User: The target is the uncharacterized isomerase mll1393 from Mesorhizobium japonicum.

Target sequence: MQTRNYLLYDVFTTERLAGNPLAVVLDCKGLDTIAMQAIAREFNLSETVFVLPPDNPKHKNRIRIFTPDYEMPFAGHPTVGSAIALAELAGESGAGIFVLEENIGPVRCAVSRHDGAAFAEFDLAKLPEPLQLEADPQAIGAALGLAPHEIGFENHRVAFWSAGVPYVTIPVANLEAAGRIRLDNQAWSELAPRKSEWAFASPYVYCRETVNHESAFHVRMIVPGTPSYEDPATGSAAAAFAGAIMHFDAPTDGISQLWIEQGLEMGRPSRIRLELTVQGGKLASARIGGHAVKVADGKLFI

Starting nanobody, numbered sequentially along its chain: ELQLVESGGGLVQAGGSLTVSCAASGFTFSRYTMGWSRQAPGKERELVAGISSGGSTYYADTVKGRFTISRDNAKNTLYLQMNSLKPEDTAMYYCARGDYGRYDYPYFDYWGQGTQVTVSG

Structure prediction before any mutation:
């Protein structure tokens, strides 16, 4: 019987008890996959990270990422949270760059401080691409409990984008409309495109009106189900959403940094930073980043 | 409103074959992952087979090579062809529907009443 130390972080927030929670289990050499999955189920958070020695000694660590039910090859808030947690554990307070080995491959992470809080960001491995969706605003409205005229704003329209995980990006008129959405699972199942052979894509609802004046957009992401689940902060969806921003807003050449607020309605306010590098009217690169804050630590007796 | 009605269970000799079917209503059948689970007396329910809306299939190791899941979207019907049956296959067989595509793997959250399959010998 051995113990493992763990850290609990809230990711995409400077405030404790907000953002997307992450458990980080330390010193995981010698744990097998079955044990890691059981521990992730015990934490019952969106994801749990298991820290391992790197295969390449020039890299910071290897990490494995588990939901309560299965292992993921990569996920956004676990990468941001792990980068910050590992830097803080090492006593590193200044700017730094290191690599985390993930099942998808090496991920280059930049860790720094912004506004007195730890911040991390990583480059998207895959830029967003458009996917085909034939959407009727009336059907979208019915699935969200909104009138058809509440779907869309300015030149923004319903679209389907992926930077690895596809999302249906759904503009809505304003904060009031966003606050009223209630996902009808059956109606959604009739119009949703697939994200994989086993699953429909999730709605990613957004509007230009924001609660925090520093935010560029207010968003909500709801995973269909019985019951449905609203995610506090969704990095893969923000990555897909960069495609909609490029398509509809067409930012000028240069570097743009946008804060996206999420999780406000479900009670875990979160902020994701999206950085867009535009060259010749095209997205050349993008970054997902955010803050994270330590909430707790402890020991697992396993 | 949502209904899954299994049929075709019965008594069969070891080594025999049986097809069970499931009539579905109250949802757009062709858009959902469907599957079969079973529960033997005194045992936990186990996933037997799954089939996605696009026709991809999954089988538990205990039935692989002997059972075939299929669907007829025009008739809103799910099938399980069971060959080379063993006494260990004796169980109540439940038709199952996937949760609205929430999980990126075969996962089921709604079941019918079941049909009994009994393998003698």
């Amino acid at each position: 019987m051995q113990t493992r130390n763990y850290l609990l972080y809230d990711v995409f927030t400077t405030e404790r008890l907000a953002g997307n929670p992450l458990a980080v289990v330390l010193d995981c050499k010698g744990l097998d996959t079955i044990a890691m999955q059981a521990i992730a189920r015990e934490f019952n958070l969106s994801e749990t990270v298991f820290v391992l020695p790197p295969d390449n000694p020039k890299h910071k660590n290897r990490i494995r990422i588990f939901t309560p039910d299965y292992e993921m090859p990569f996920a956004g808030h676990p990468t941001v949270g792990s980068a910050i947690a590992l830097a803080e554990l090492a006593g590193e307070s200044g700017a730094g760059i290191f690599v985390l080995e993930e099942n998808i491959g090496p991920v280059r992470c930049a860790v720094s401080r912004h506004d007195g809080a730890a911040f991390a960001e990583f480059d998207l491995a895959k830029l967003p691409e458009p996917l085909q969706l034939e959407a009727d605003p009336q059907a979208i409205g019915a699935a969200l409990g909104l009138a058809p005229h509440e779907i869309g704003f300015e030149n923004h329209r319903v679209a389907f984008w992926s930077a690895g995980v596809p999302y249906v990006t759904i503009p809505v008129a304003n904060l009031e409309a966003a606050g009223r959405i209630r996902l009808d699972n059956q109606a959604w199942s009739e119009l949703a495109p697939r994200k994989s052979e086993w699953a429909f894509a999730s709605p990613y609802v957004y509007c230009r009106e924001t609660v925090n004046h520093e935010s560029a957009f207010h968003v909500r992401m709801i995973v269909p189900g019985t019951p449905s689940y609203e995610d506090p902060a969704t990095g893969s969806a923000a990555a897909a959403f960069a495609g909609a921003i490029m398509h509809f807003d067409a930012p000028t050449d240069g570097i743009s940094q946008l804060w996206i607020e999420q999780g406000l309605e479900m009670g875990r306010p979160s902020r994701i930073r999206l950085e867009l590098t535009v060259q010749g009217g095209k997205l050349a690169s993008a970054r997902i980043g955010g803050h994270a804050v330590k909430v707790a630590d402890g020991k697992l007796f396993i | 409103e949502l209904q899954l009605v299994e049929s075709g269970g019965g008594l069969v000799q070891a080594g025999g074959s049986l097809t069970v079917s499931c009539a579905a209503s109250g949802f757009t059948f062709s858009r959902y992952t469907m599957g079969w689970s079973r529960q033997a007396p005194g045992k936990e329910r186990e996933l037997v087979a799954g089939i996605s809306s696009g026709g991809s299939t999954y089988y538990a190791d205990t039935v692989k090579g002997r059972f075939t899941i299929s669907r007829d979207n025009a008739k809103n019907t799910l099938y399980l062809q069971m060959n080379s049956l063993k006494p260990e296959d004796t169980a109540m067989y439940y038709c199952a529907r996937g949760d609205y595509g929430r999980y990126d793997y075969p996962y089921f959250d709604y079941w019918g009443q079941g049909t009994q399959v009994t393998v003698s010998g």

Expert: All structures and binding effects here are computational predictions, not experimental measurements.

User: What does Arg31→Lys + Thr33→Met do in the binder's CDR1?

Expert: The modelled interaction gets much weaker, so the starting design remains the current lead. Arg31 originally hydrogen-bonds to the target backbone at Ser189 and Ala192, while Thr33 rests against target Trp198. The mutant cannot be placed reliably, leaving its contacts unknown.

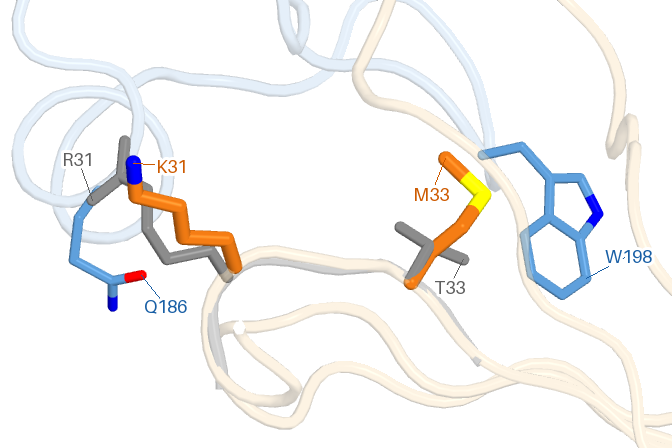
Arg31→Lys + Thr33→Met near target Gln186 and Trp198, with the old binder overlaid on the new pose, old side chains gray, new ones orange and target residues blue. In every panel, a dashed line is a polar contact in that particular model; the text follows the consensus of the predictions, so the two can differ.

User: What about Thr33→Ala + Gly98→Gln + Tyr107→Ser?

Expert: This is a large predicted gain and becomes the current lead. Ala33 keeps the packing against target Trp198, and Gln98 in CDR3 adds a hydrogen bond to that tryptophan's backbone. Position 107 has no steady contact before or after. A better fit around Trp198 is plausible, though no single substitution can take the credit.

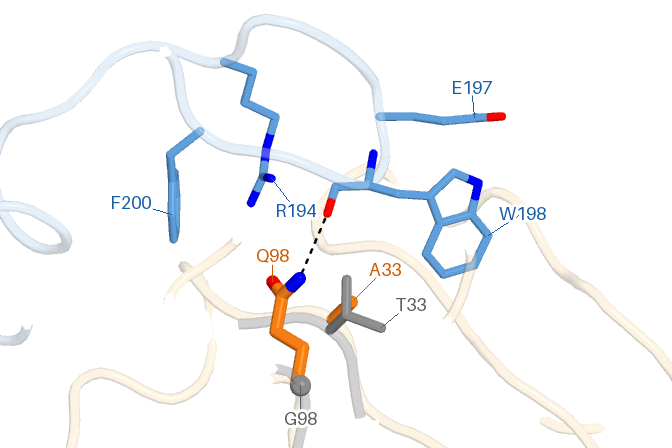
Thr33→Ala + Gly98→Gln beside target Arg194, Glu197, Trp198 and Phe200.

User: How does Arg31→Asn + Asp104→Thr fare?

Expert: It is a far poorer predicted binder and is dropped. Asn31 keeps the hydrogen bonds to target Ser189 and Arg194 but loses the Ala192 bond and Glu190 packing, probably for lack of reach. In CDR3, Thr104 only grazes the target where Asp104 hydrogen-bonds to Ser196. Either change could be responsible.

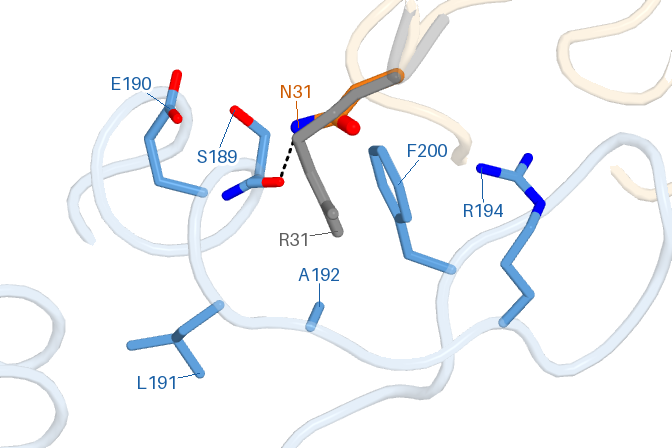
Arg31→Asn with target Ser189, Glu190, Ala192 and Arg194.

User: And Arg31→Tyr + Arg102→His + Asp104→Leu?

Expert: The predicted loss is large, and the current lead stands. The original residues hydrogen-bond to the target: Arg31 to the Ser189 and Ala192 backbone, Arg102 to the Pro227 backbone, and Asp104 to Ser196. Replacing these charged side chains may remove important anchors, but the mutant's placement is too uncertain to tell.

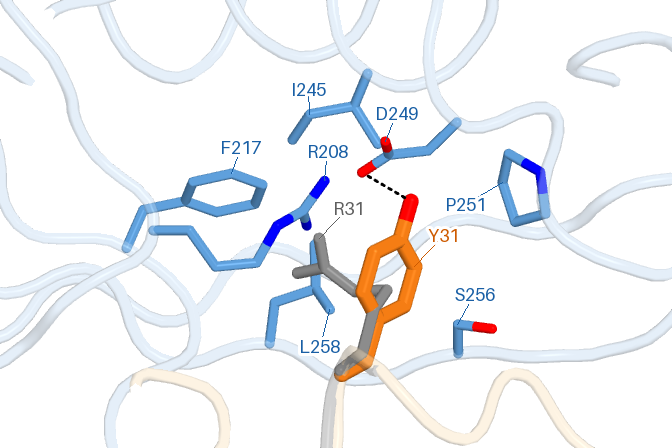
Arg31→Tyr near target Arg208, Phe217 and Asp249, with the old binder overlaid on the new pose.

User: What happens with Gln98→Asp + Ser107→Lys + Phe108→Tyr in CDR3?

Expert: The modelled interaction gets slightly stronger, making this the current lead. Lys107 forms a salt bridge with target Asp69, where serine has no steady contact. Asp98 gives up the backbone bond to target Trp198, which position 108 only brushes with either ring. The new charge pair, along with added packing elsewhere, may outweigh the lost bond.

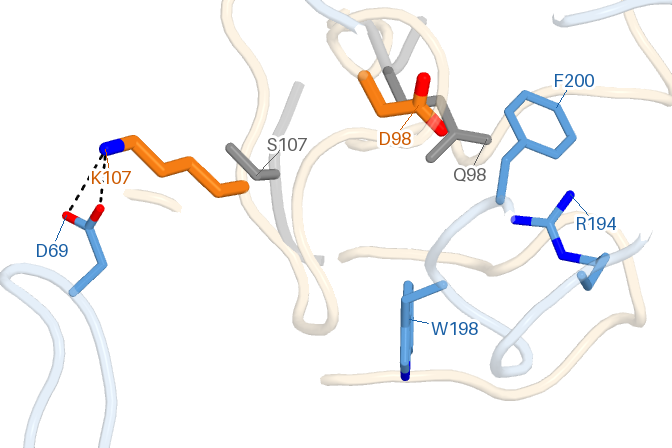
Gln98→Asp + Ser107→Lys with target Asp69, Arg194, Trp198 and Phe200.

User: How about Thr28→Lys + Gly35→Ala + Tyr108→Phe?

Expert: Predicted binding is essentially unchanged, so the current lead stays. In CDR1, Lys28 lies against target Glu190 without threonine's hydrogen bond, and position 35 makes no steady contact either way. Phe108 gains packing against target Trp198, while binder Ser53 loses its bond to target Arg194. These effects may cancel.

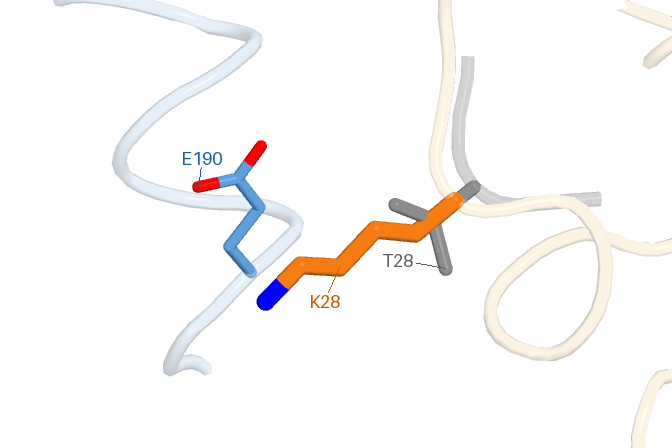
Thr28→Lys beside target Glu190.

User: What comes of Ser52→Thr + Tyr108→Phe?

Expert: The mutant is a slightly better predicted binder and takes over as the current lead. Thr52 in CDR2 sits against target Glu197 and Trp198, as serine does, while Phe108 turns a marginal Trp198 contact into packing. That aromatic contact may help, although its effect is not isolated and binder Ser56 and Asp104 lose some packing.

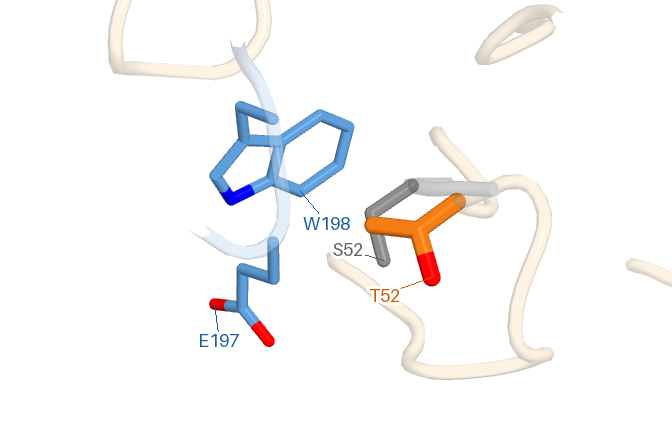
Ser52→Thr beside target Glu197 and Trp198.

User: And Tyr103→Ile + Tyr105→Leu in CDR3?

Expert: The modelled interaction gets much weaker, and neither substitution is kept. Tyr105 hydrogen-bonds to target Asp69 and packs against both Asp69 and Tyr70. Leucine, lacking the ring and hydroxyl, retains only the Tyr70 contact. Position 103 merely skims the target either way, but its ring could help shape the loop, so the loss may involve both positions.

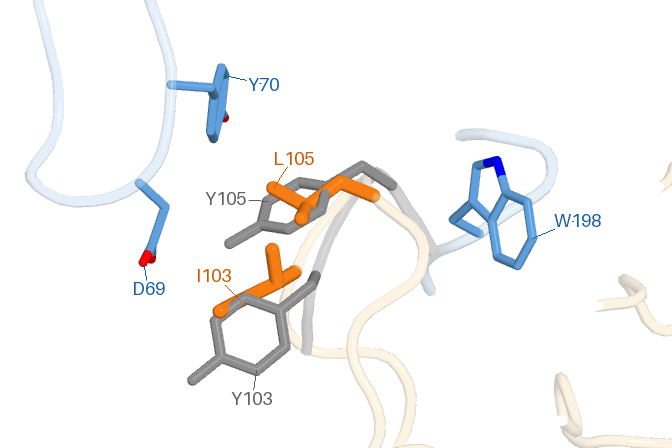
Tyr103→Ile + Tyr105→Leu with target Asp69, Tyr70 and Trp198.

User: What does Thr52→Ser + Tyr58→Trp do in CDR2?

Expert: There is no clear predicted gain or loss, and the current lead holds. Ser52 keeps its packing and adds a hydrogen bond to target Glu197. Trp58, although larger than tyrosine, loses most of the contact with target Trp198, possibly offsetting that bond.

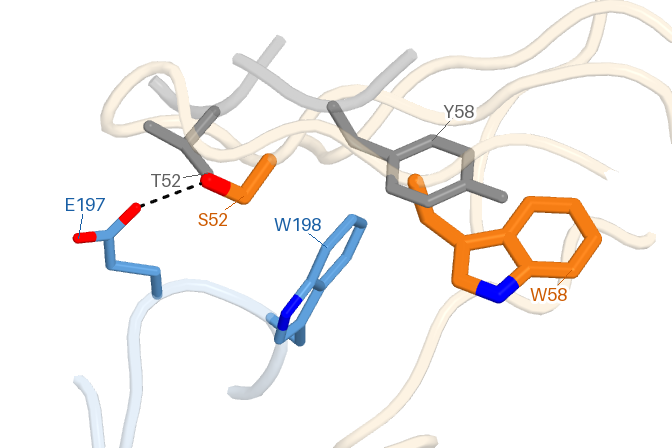
Thr52→Ser + Tyr58→Trp beside target Glu197 and Trp198.

User: How does Gly50→Ala + Thr52→Ser compare?

Expert: A slight predicted gain makes it the current lead. Ala50 adds a methyl group and packs against target Trp198, which glycine hardly reaches, and Ser52 again bonds to target Glu197. Elsewhere, binder Lys107 regains its salt bridge to target Asp69, while binder Tyr58 loses its Trp198 packing. The benefit may be shared among several small adjustments.

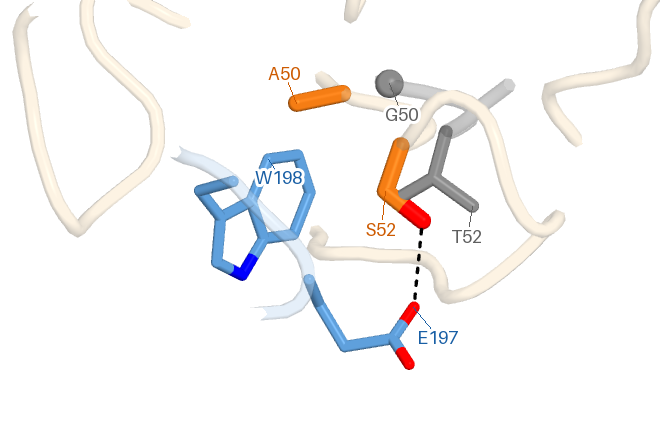
Gly50→Ala + Thr52→Ser with target Glu197 and Trp198.

User: What about Arg102→Lys alone?

Expert: The modelled interaction is about as strong as before, so the current lead keeps arginine. Arg102 lies against target Pro224 and Gly225 and hydrogen-bonds to the Pro227 backbone, whereas lysine only brushes this loop. Those contacts appear dispensable here, or are offset by new ones, such as a bond from the binder's Gly26 backbone to target Gln186.

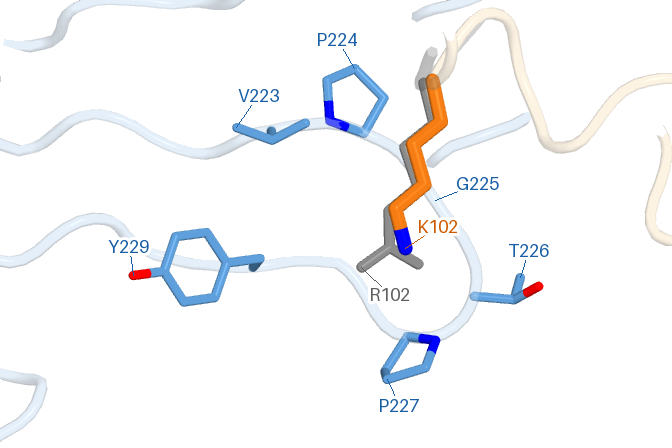
Arg102→Lys beside target Val223, Pro224, Gly225 and Pro227.

User: And Ala50→Gly + Asp99→Ser?

Expert: This is a poorer predicted binder and is set aside. Gly50 gives up the packing against target Trp198. In CDR3, Ser99 keeps the bond to the backbone of target Thr226 but loses aspartate's bond to its side chain and the packing against Gly225 and Thr226. Both smaller residues plausibly loosen the fit.

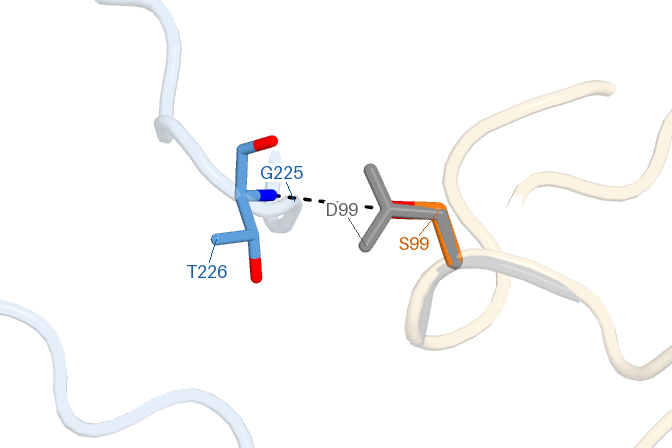
Asp99→Ser beside target Gly225 and Thr226.

User: What follows from Thr28→Lys + Ala50→Ser?

Expert: It brings a slight predicted loss, leaving the current lead in place. Lys28 again trades the hydrogen bond to target Glu190 for packing, with no salt bridge despite the opposite charges. Ser50 still meets target Trp198, though a hydroxyl may suit that ring less well than alanine's methyl. Either could account for the difference.

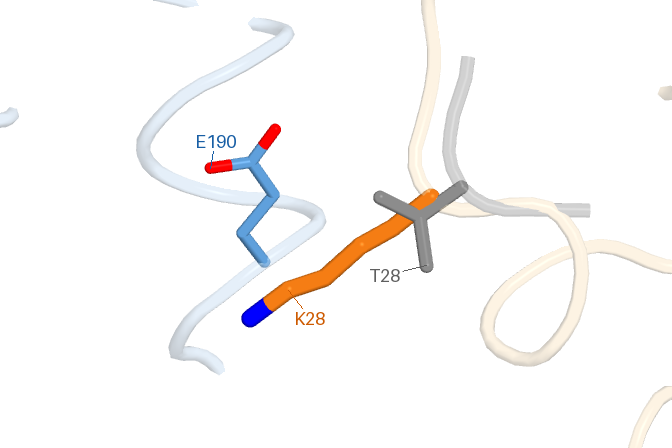
Thr28→Lys next to target Glu190.

User: How does Ala33→Ile + Asp98→Phe fare?

Expert: The modelled interaction gets far weaker, and the current lead is retained. Ala33 packs against target Trp198, and Asp98 lies just at that residue's edge. Bulkier side chains may crowd the tryptophan, but no dependable pose emerges to confirm this.

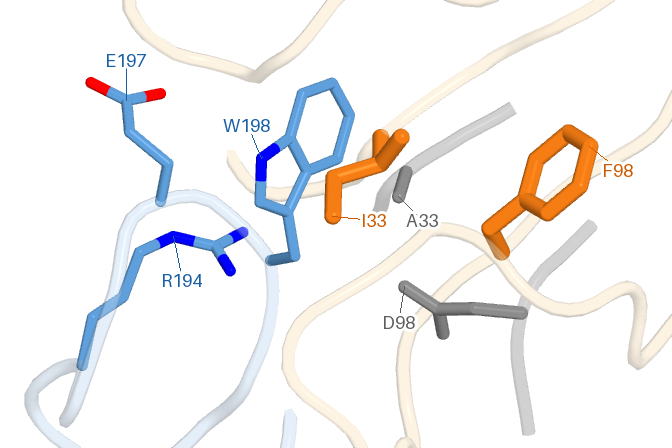
Ala33→Ile + Asp98→Phe with target Arg194, Glu197 and Trp198.

User: Which design comes out best overall?

Expert: The current lead, carrying Thr33→Ala + Gly50→Ala + Gly98→Asp + Tyr107→Lys, is a far better predicted binder than the start, with a confidently modelled interface.

Its sequence: ELQLVESGGGLVQAGGSLTVSCAASGFTFSRYAMGWSRQAPGKERELVAAISSGGSTYYADTVKGRFTISRDNAKNTLYLQMNSLKPEDTAMYYCARDDYGRYDYPKFDYWGQGTQVTVSG

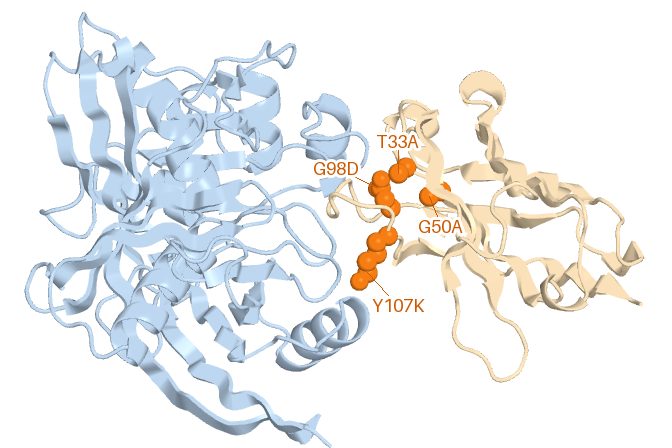
The whole final complex, with the target pale blue, the binder pale orange and side chains that differ from the start as orange spheres.

User: What does this target want from a binder?

Expert: The predictions favor a close fit around target Trp198, with small side chains at binder positions 33, 50 and 52, joined by Pro106.

They also favor a surrounding polar network. Binder Thr28, Tyr32 and the long Arg31 hydrogen-bond along target Ser189 to Ala192, CDR2 serines engage target Arg194 and Glu197, and binder Asp99 and Asp104 bond to target Thr226 and Ser196. Target Asp69 pairs with an aromatic hydroxyl at binder position 105 and a positive charge at 107. Position 102 tolerates lysine.

The predictions disfavor bulky hydrophobic residues at 33, and replacing Arg31, Asp99, Asp104 or the tyrosines at 103 and 105. Each of these cautions comes from combined substitutions, so the individual costs remain uncertain.